A two-helix minibinder for rubrerythrin

A glutamate sits on one helix of our target, rubrerythrin from Eubacteriales, with a valine and a phenylalanine each about a turn away. It is a negative charge in largely greasy company, and our 63-residue minibinder is modelled lying across it. Every structure you will meet is a prediction, and every effect reflects a computed assessment of the interface, with nothing measured.

Here is the target: MPDSELDILKTAIVNEMEALQFYILAAQLVKDPETKEAFTFLADEEEMHKDRLTGLYRKIAHNQPVGEVLIEETPSPHIFEPGKAKPESSSLEVSLFHICILMEKASIDFYRQAAENSRREEVKALCRQLADWENSHLEILQRIYDHLKEEWWRQQGFSAA

And here is the starting binder: RNDDILELEEEAKKAAKKLIDEVSDDDDDDDDDDKEKIKILKRLWKLVENRAERFEKWYERNQ

A model of the two together, with the target as the first chain:
Amino acid sequence: MPDSELDILKTAIVNEMEALQFYILAAQLVKDPETKEAFTFLADEEEMHKDRLTGLYRKIAHNQPVGEVLIEETPSPHIFEPGKAKPESSSLEVSLFHICILMEKASIDFYRQAAENSRREEVKALCRQLADWENSHLEILQRIYDHLKEEWWRQQGFSAA
Amino acid sequence: RNDDILELEEEAKKAAKKLIDEVSDDDDDDDDDDKEKIKILKRLWKLVENRAERFEKWYERNQ
């Protein structure tokens, strides 16, 4: 029992650590302040996911009582306004956000399947909450991506009707 | 369902590789900015590749 649950959590922790690194590196690649701040915000969020997963992992691994596993539904404040993003070379930023969107979608599906596979309610609850949390990230990424793509098309003259 | 995740990770690997190739194609430009971008992009690509392998192994274990 603990081995299966610990495998879910360990896999999730490694995924979150790599997502954190991905967003840090992506922030280094872009020069636009709004885009850089978006990646920095997402990196901070992935670190919180990692910390929550690590905390639960340790409690289960040491056979400790698990309190309520609450992740605040982080209201995604209006932190990022897509219309303020100004693409530097547009192709790089559009591609980075596209990659991020693909990875977030896979993360959502992972957490949903991990919740189904888990036999412990606290692991199920955390995985469901993280799936919802990652979906809010996807919505942010999608809005920025759509804006940057539209800006790229406009700069190429495709929207000059 | 498993196809969705594996397809998403495969697309992410392809997108990251394509981005590295596009930056590298600027042969006339060997300035330090391009070299640093390529270095960072290779690190990103490695993270995407590692994650795709991890998801593949995850699904093998949970079949």

That glutamate is the target's Glu18. The binder's first helix follows the target from Leu92 to Phe110. Its second runs from the target's Leu29, past Phe22 and Glu18, to Asp7. A script picks the swaps, and each trial is compared with the parent, the best design so far. Swaps always refer to binder positions.

We begin with A12P/N50D, and the modelled interaction gets weaker. On the binder's first helix, Pro12 still rests on the target's Leu102, as alanine did, but proline lacks the backbone hydrogen a helix needs, and nearby contacts with the target's Asp109 and Ala106 disappear. On the second helix, Asp50 puts a negative charge near Glu18, which asparagine only grazed. Either could be responsible.

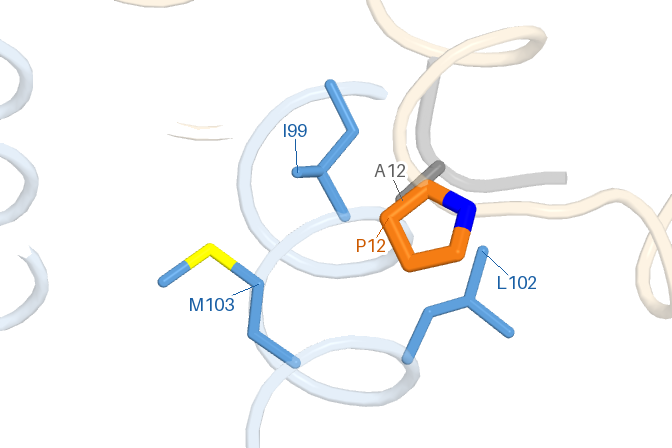
A12P beside target Ile99, Leu102 and Met103, with the old side chain gray, the new one orange and the target's residues blue, as in all the close-ups. In every panel, a dashed line is a polar contact in that particular model; the text goes by what most predictions agree on, which may be fewer bonds.

With L8W/R43M, the modelled interaction becomes much weaker, and no reliable pose emerges. In the parent, the binder's Leu8 lies against the target's Lys105 and Ala106, and its Arg43 against the target's Leu25. Tryptophan may be too bulky for that first spot, though we cannot separate the swaps.

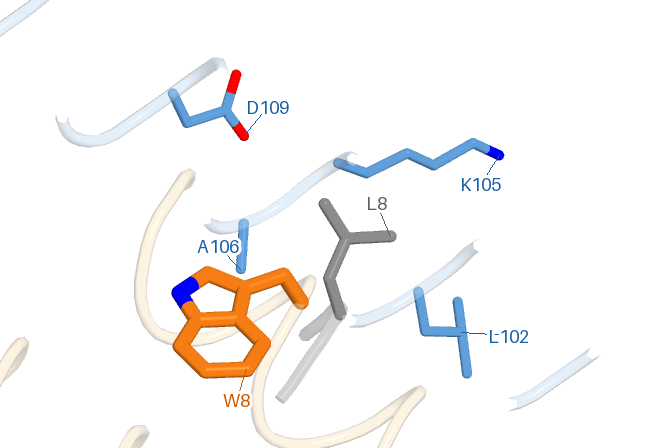
L8W with target Leu102, Lys105, Ala106 and Asp109.

Next comes A12V/L44K/Y59F, which greatly weakens the modelled interaction. The binder cannot be placed with confidence, so we reason from the parent. Its Ala12 meets the target's Leu102, Leu44 covers Phe22 and Leu25, and Tyr59 hydrogen-bonds to Gln113. A charged lysine on that greasy patch is one suspect, and valine, a poor helix former, is another.

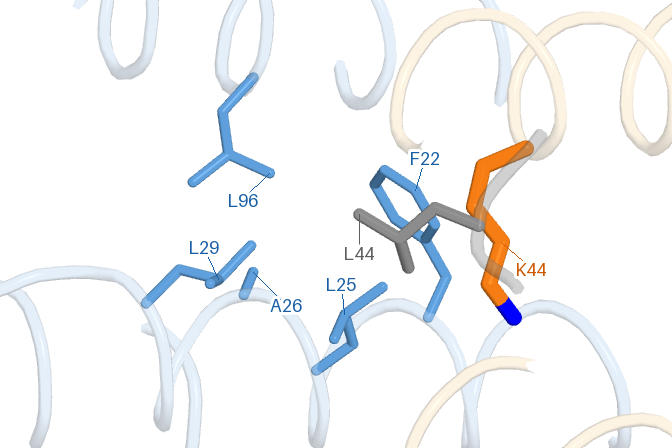
L44K with target Phe22, Leu25, Ala26, Leu29 and Leu96.

Now take I40E alone. The modelled interaction is far weaker, with no dependable pose. The binder's Ile40, early in the second helix, nestles against the target's Leu25 and Leu29. Those leucines offer a carboxylate nothing in exchange for its water, so this position probably needs to be hydrophobic.

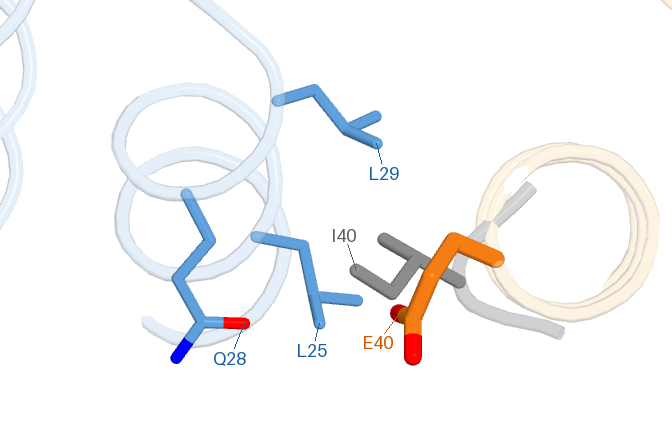
I40E with target Leu25, Gln28 and Leu29.

One position along, L41P makes the modelled interaction much weaker and leaves the pose uncertain. The binder's Leu41 shares the target's Leu29 with Ile40. Proline removes that leucine's reach and can bend the helix, so the cost may involve both packing and shape.

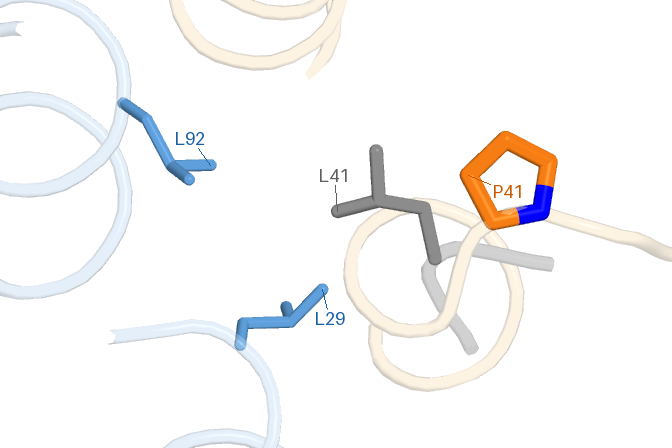
L41P, with the variant laid onto the earlier design's pose, beside target Leu29 and Leu92.

We try Y59F by itself, and the modelled interaction gets stronger. Near the end of the second helix, the binder's Tyr59 leaned on the target's Gln113 and hydrogen-bonded to it, while Phe59 hardly reaches it. The contacts do not explain the gain, but that hydrogen bond is evidently dispensable, and the earlier triple swap probably suffered from its other members. This design becomes the parent.

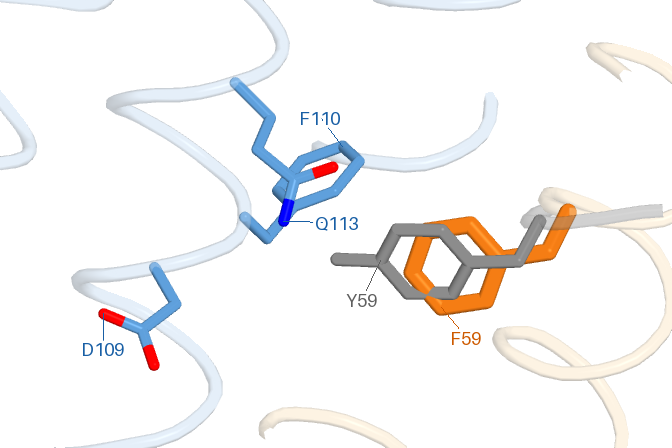
Y59F with target Asp109, Phe110 and Gln113.

Under L8F/R43N, the modelled interaction weakens sharply. The binder's Phe8 keeps leucine's contacts with the target's Lys105 and Ala106, while the short Asn43 nearly loses Leu25. New packing elsewhere, on the target's Ala106 and Asn15, does not compensate. Both large rings tried at position 8 have fared badly, but each came with a swap at 43.

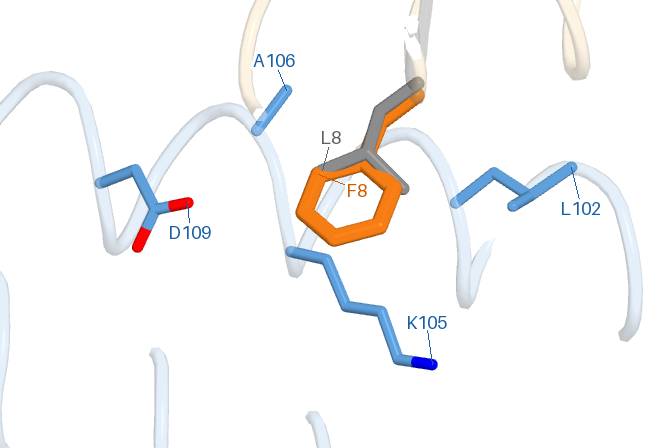
L8F with target Leu102, Lys105, Ala106 and Asp109.

The pair D4Y/W58Y gives a stronger modelled interaction. At the start of the first helix, the binder's Asp4 sat near the target's Asp109, like charge against like, and Tyr4 now packs there instead. Tyr58 keeps tryptophan's contacts with the target's Thr11 and Phe110 and adds Asp7 and Ile8, while the binder's Arg61 settles against Asp7. Less repulsion and a better-fitting ring are both plausible reasons. We carry both swaps forward.

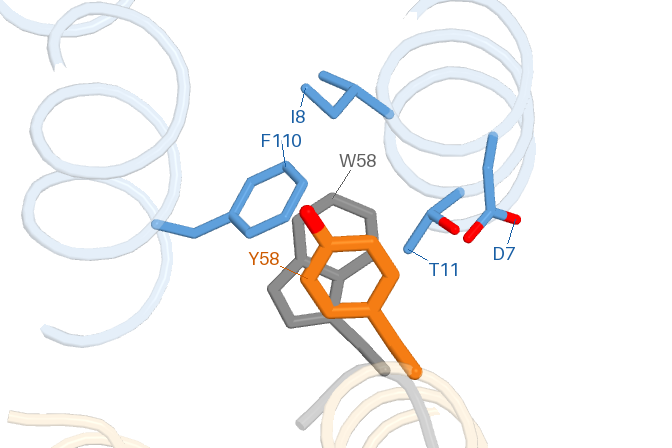
W58Y with target Asp7, Ile8, Thr11 and Phe110.

Then we have R1S/A16M/N62H, and the modelled interaction strengthens. At the binder's tip, Ser1 gives up arginine's salt bridge to the target's Glu116 and its packing on Gln113, but makes backbone hydrogen bonds to Asp109 as well as Gln113. Met16 reaches the target's Ile99, which alanine scarcely touched, a sensible hydrophobic match. His62 keeps asparagine's hydrogen bond to the target's Asp7 and also packs on it, as the binder's Tyr58 and Arg61 stop doing so. The binder's Asp33 gains a salt bridge to the target's Lys31. No swap can claim the credit alone, and all three enter the parent.

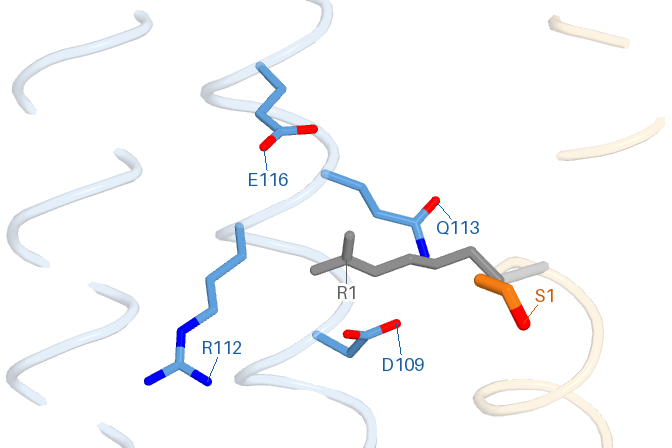
R1S with target Asp109, Arg112, Gln113 and Glu116.

For Y4F/L47Y/R51Y, the modelled interaction is much weaker, and the pose is unresolved. The parent's Tyr4 rests on the target's Asp109, and its Leu47 fits among Glu18, Gln21 and Phe22. Its Arg51 lies along the target's Met103 and hydrogen-bonds to that residue's backbone. Two tyrosines a turn apart may crowd the middle of the interface.

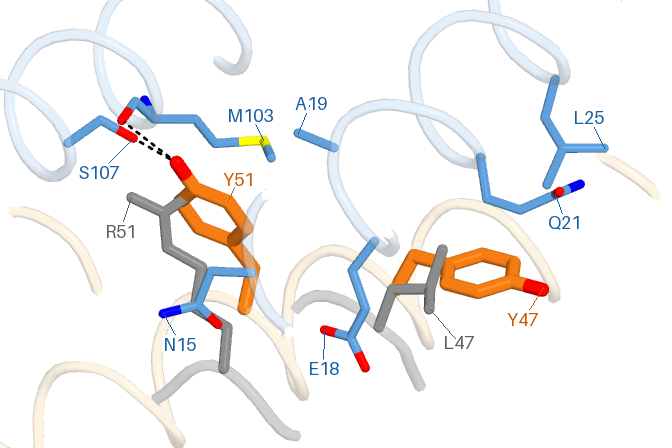
R51Y and L47Y with target Asn15, Glu18, Gln21, Met103 and Ser107.

K37N/N50Y/Y58T leads to a considerably weaker modelled interaction. The binder's Asn37 still meets the target's Leu29, and Tyr50 is as marginal to Glu18 as asparagine was. The clearest change is at Thr58, which hydrogen-bonds to the target's Thr11 but abandons Ile8 and Phe110. The binder's Arg61 and His62 lose hydrogen bonds too, and its Asp33 loses the salt bridge. A small polar group seems a poor substitute for the ring, although this trial does not isolate it.

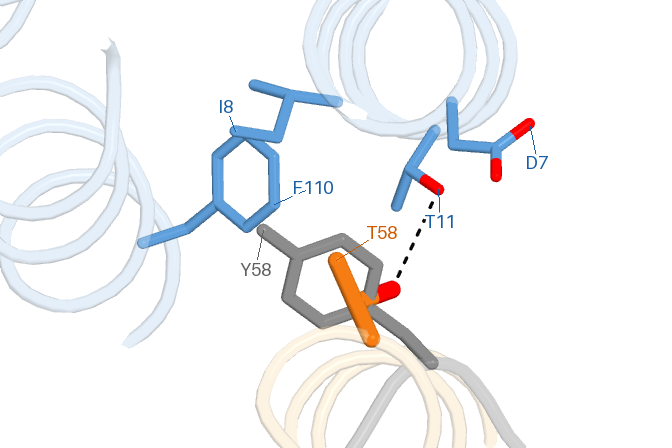
Y58T with target Asp7, Ile8, Thr11 and Phe110.

On making Y4F/E9R/M16W, we see the modelled interaction get far weaker. The binder's Phe4 stays on the target's Asp109. Arg9 finds no lasting partner, where glutamate brushed the target's Met103 and Ala106, and Trp16 only skims Ile99. The binder's Ser1 loses its backbone hydrogen bonds and its Ile5 leaves the target's Phe110, despite new contacts elsewhere. Perhaps the first helix sits less well, but we cannot say which swap is responsible.

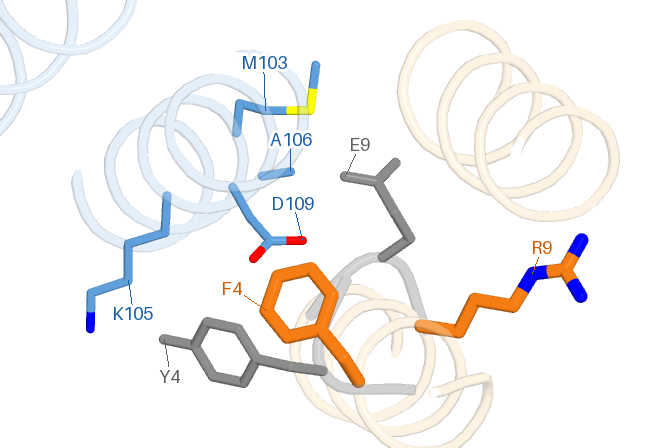
Y4F and E9R with target Met103, Lys105, Ala106 and Asp109.

What about L47I? The modelled interaction is about the same, so the parent stays. The binder's Ile47 touches the target's Glu18, Gln21 and Phe22 just as leucine did, and an added hydrogen bond from its Arg51 to the target's Ser107 brings no evident benefit. Either branching pattern seems acceptable at this size.

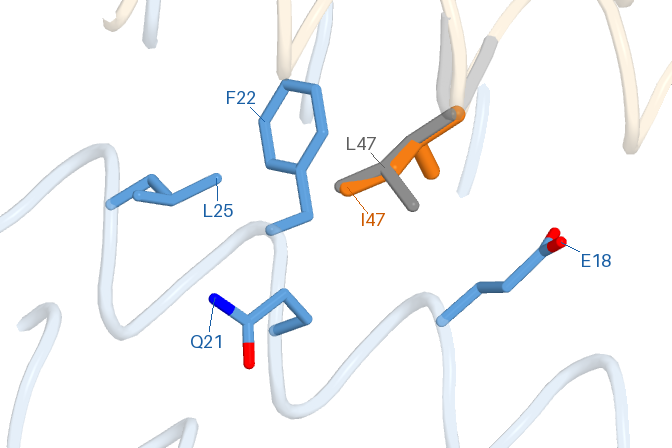
L47I with target Glu18, Gln21, Phe22 and Leu25.

We turn to R51K/R54L, where the modelled interaction is greatly weakened and no trustworthy pose remains. The parent's Arg54 lies over the target's Thr11 and Val14, hydrogen-bonds to Asn15 and forms a salt bridge with Glu18. Leucine can make neither polar link. Lysine at 51 keeps the charge but may not reproduce arginine's bond to the target's Met103 backbone.

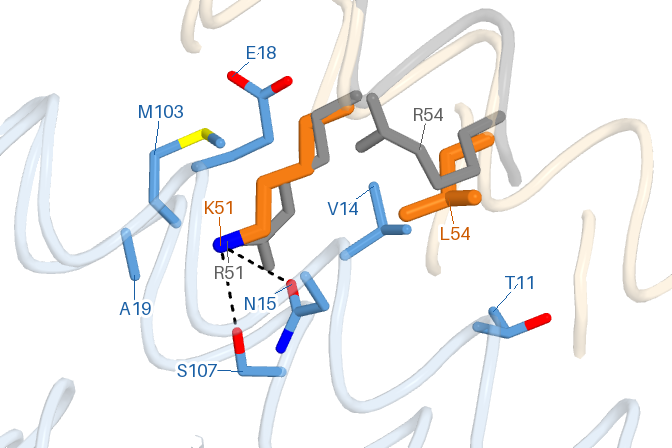
R51K and R54L with target Thr11, Val14, Asn15, Glu18 and Met103.

L44M/F59L leaves the modelled interaction essentially unchanged, and we keep the parent. The binder's Met44 covers the target's Phe22 and Leu25, like leucine, and extends to Ala26. Leu59, like phenylalanine, only grazes Gln113. Nearby, the binder's His62 picks up the target's Ser4 and its Arg61 loses the hydrogen bond to Thr11. Both positions appear to tolerate another greasy side chain.

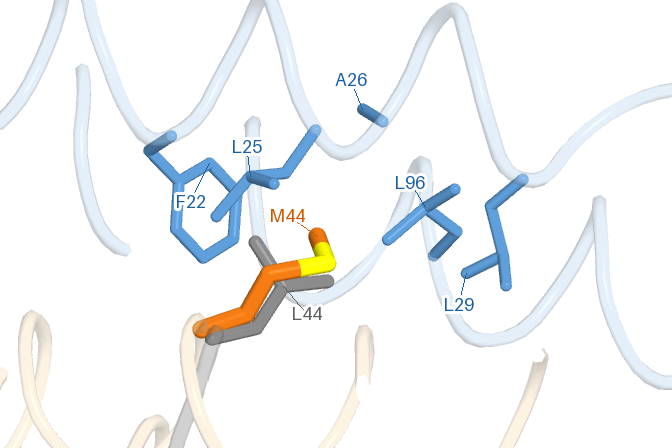
L44M with target Phe22, Leu25, Ala26, Leu29 and Leu96.

After L19I/R43E, the modelled interaction holds about level, and the parent stands. Late in the first helix, Ile19 keeps the target's Leu92 and Ser95 but loses Leu96, while Glu43 largely lets go of the target's Leu25. So Arg43 looks dispensable, which shifts suspicion for the earlier paired losses toward the large rings at position 8.

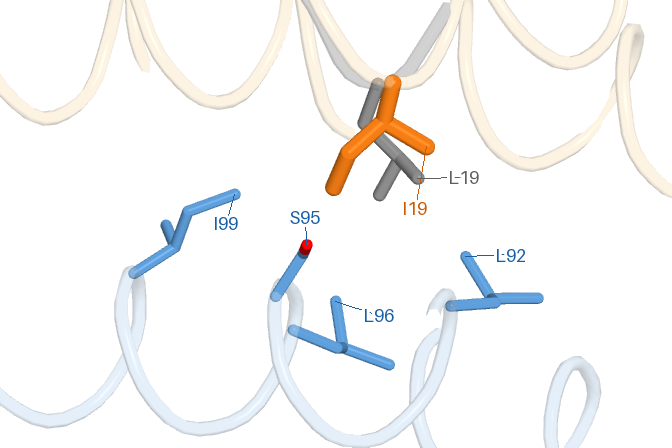
L19I with target Leu92, Ser95, Leu96 and Ile99.

Here is R54L on its own, and the modelled interaction gets much weaker. The binder's Leu54 touches the target's Met17, and arginine's contacts with Thr11, Val14, Asn15 and Glu18 are all gone. The binder's Arg51 switches its hydrogen bond from the target's Met103 to Asn15, and links to Lys31 and Thr11 vanish at either end of the helix. Arg54 apparently helps set the whole pose. Its loss could suffice to explain the earlier result with R51K.

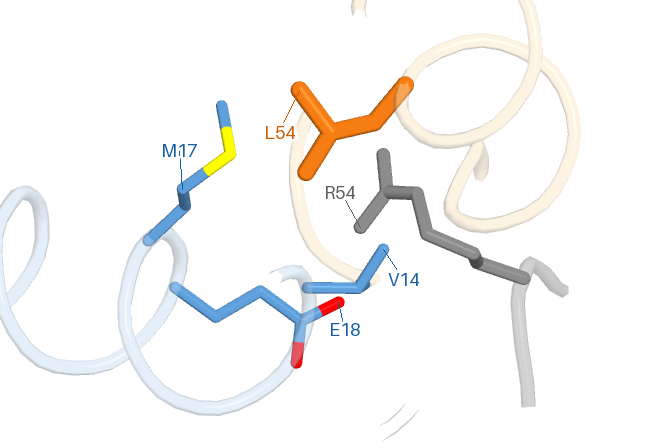
R54L, with the old binder laid onto the new pose, beside target Val14, Met17 and Glu18.

With L44F/R51L we get a far weaker modelled interaction and no credible pose. A rigid ring at the binder's position 44 may fit poorly against the target's Phe22 and Leu25, where leucine and methionine both sit. Leucine at 51 cannot supply the side-chain hydrogen bond to the target's Met103 backbone. Either change could account for the result.

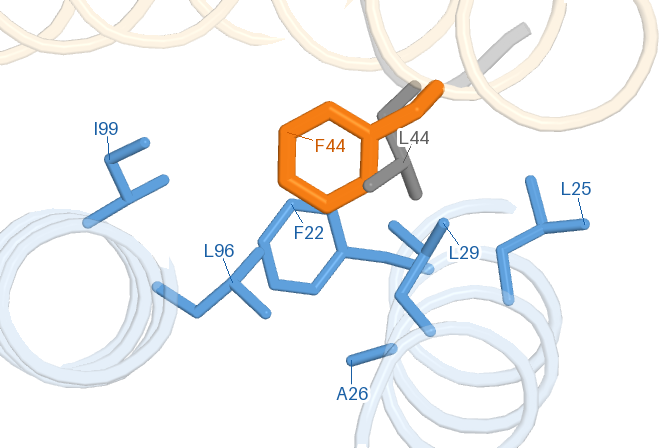
L44F with target Phe22, Leu25, Ala26, Leu29, Leu96 and Ile99.

L41K/L47Q/R51V weakens the modelled interaction severely, leaving the binder's placement in doubt. Lys41 brings charge to the contact with the target's Leu29, Gln47 puts a polar group where leucine met Phe22, and Val51 lacks arginine's reach to Met103. The chemistry looks mismatched at each position, and we cannot divide the cost.

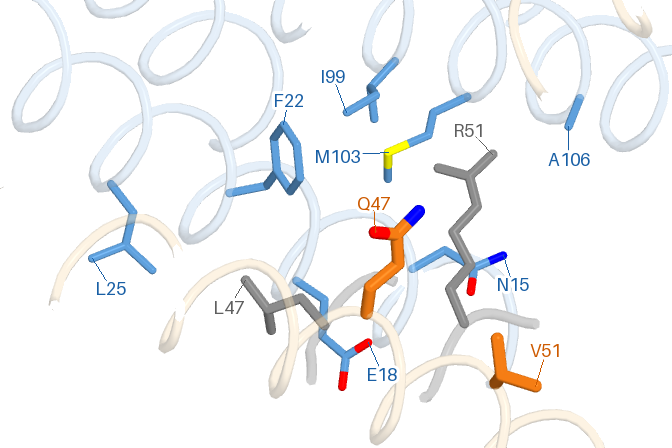
R51V and L47Q, with the variant laid onto the earlier design's pose, beside target Asn15, Glu18, Phe22, Leu25 and Met103.

The best design overall therefore carries R1S/D4Y/A16M/W58Y/Y59F/N62H. Its modelled interaction is much stronger than that of the starting binder, and its interface is predicted with confidence.

Its sequence is: SNDYILELEEEAKKAMKKLIDEVSDDDDDDDDDDKEKIKILKRLWKLVENRAERFEKYFERHQ

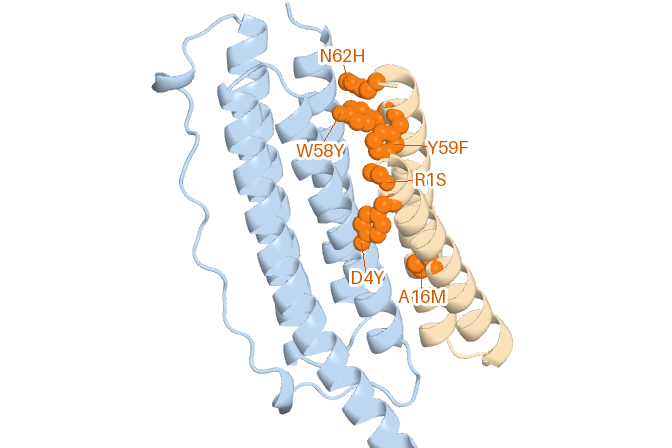
The whole final complex, with the target pale blue, the binder pale orange and the side chains that differ from the start as orange spheres.

So what does this target want? The predictions favor an arginine at binder position 54, spanning the target's Thr11, Val14, Asn15 and Glu18. They also favor keeping Arg51 against the target's Met103, though it was never swapped alone. Alongside, they favor medium-sized hydrophobic side chains at binder positions 40, 41, 44 and 47, covering the target's Phe22, Leu25 and Leu29. Methionine is tolerated at 44 and isoleucine at 47.

On the binder's first helix, the preferred designs have leucine at 8, alanine at 12, methionine at 16 and leucine or isoleucine at 19, along the target's stretch from Leu92 to Ala106. They have tyrosine at 4, facing the target's Asp109, and at 58, over Ile8 and Phe110, with Ser1 and His62 making hydrogen bonds at the tips. Most of that evidence comes from combined swaps. Position 59 does better with phenylalanine than tyrosine, and 43 seems forgiving.

The predictions argue against charge on the hydrophobic patch, proline within the helices and losing Arg54. More tentatively, they disfavor large rings at binder positions 8, 16, 44 and 47, a small side chain at 58, and acidic side chains facing the target's Asp109 or Glu18.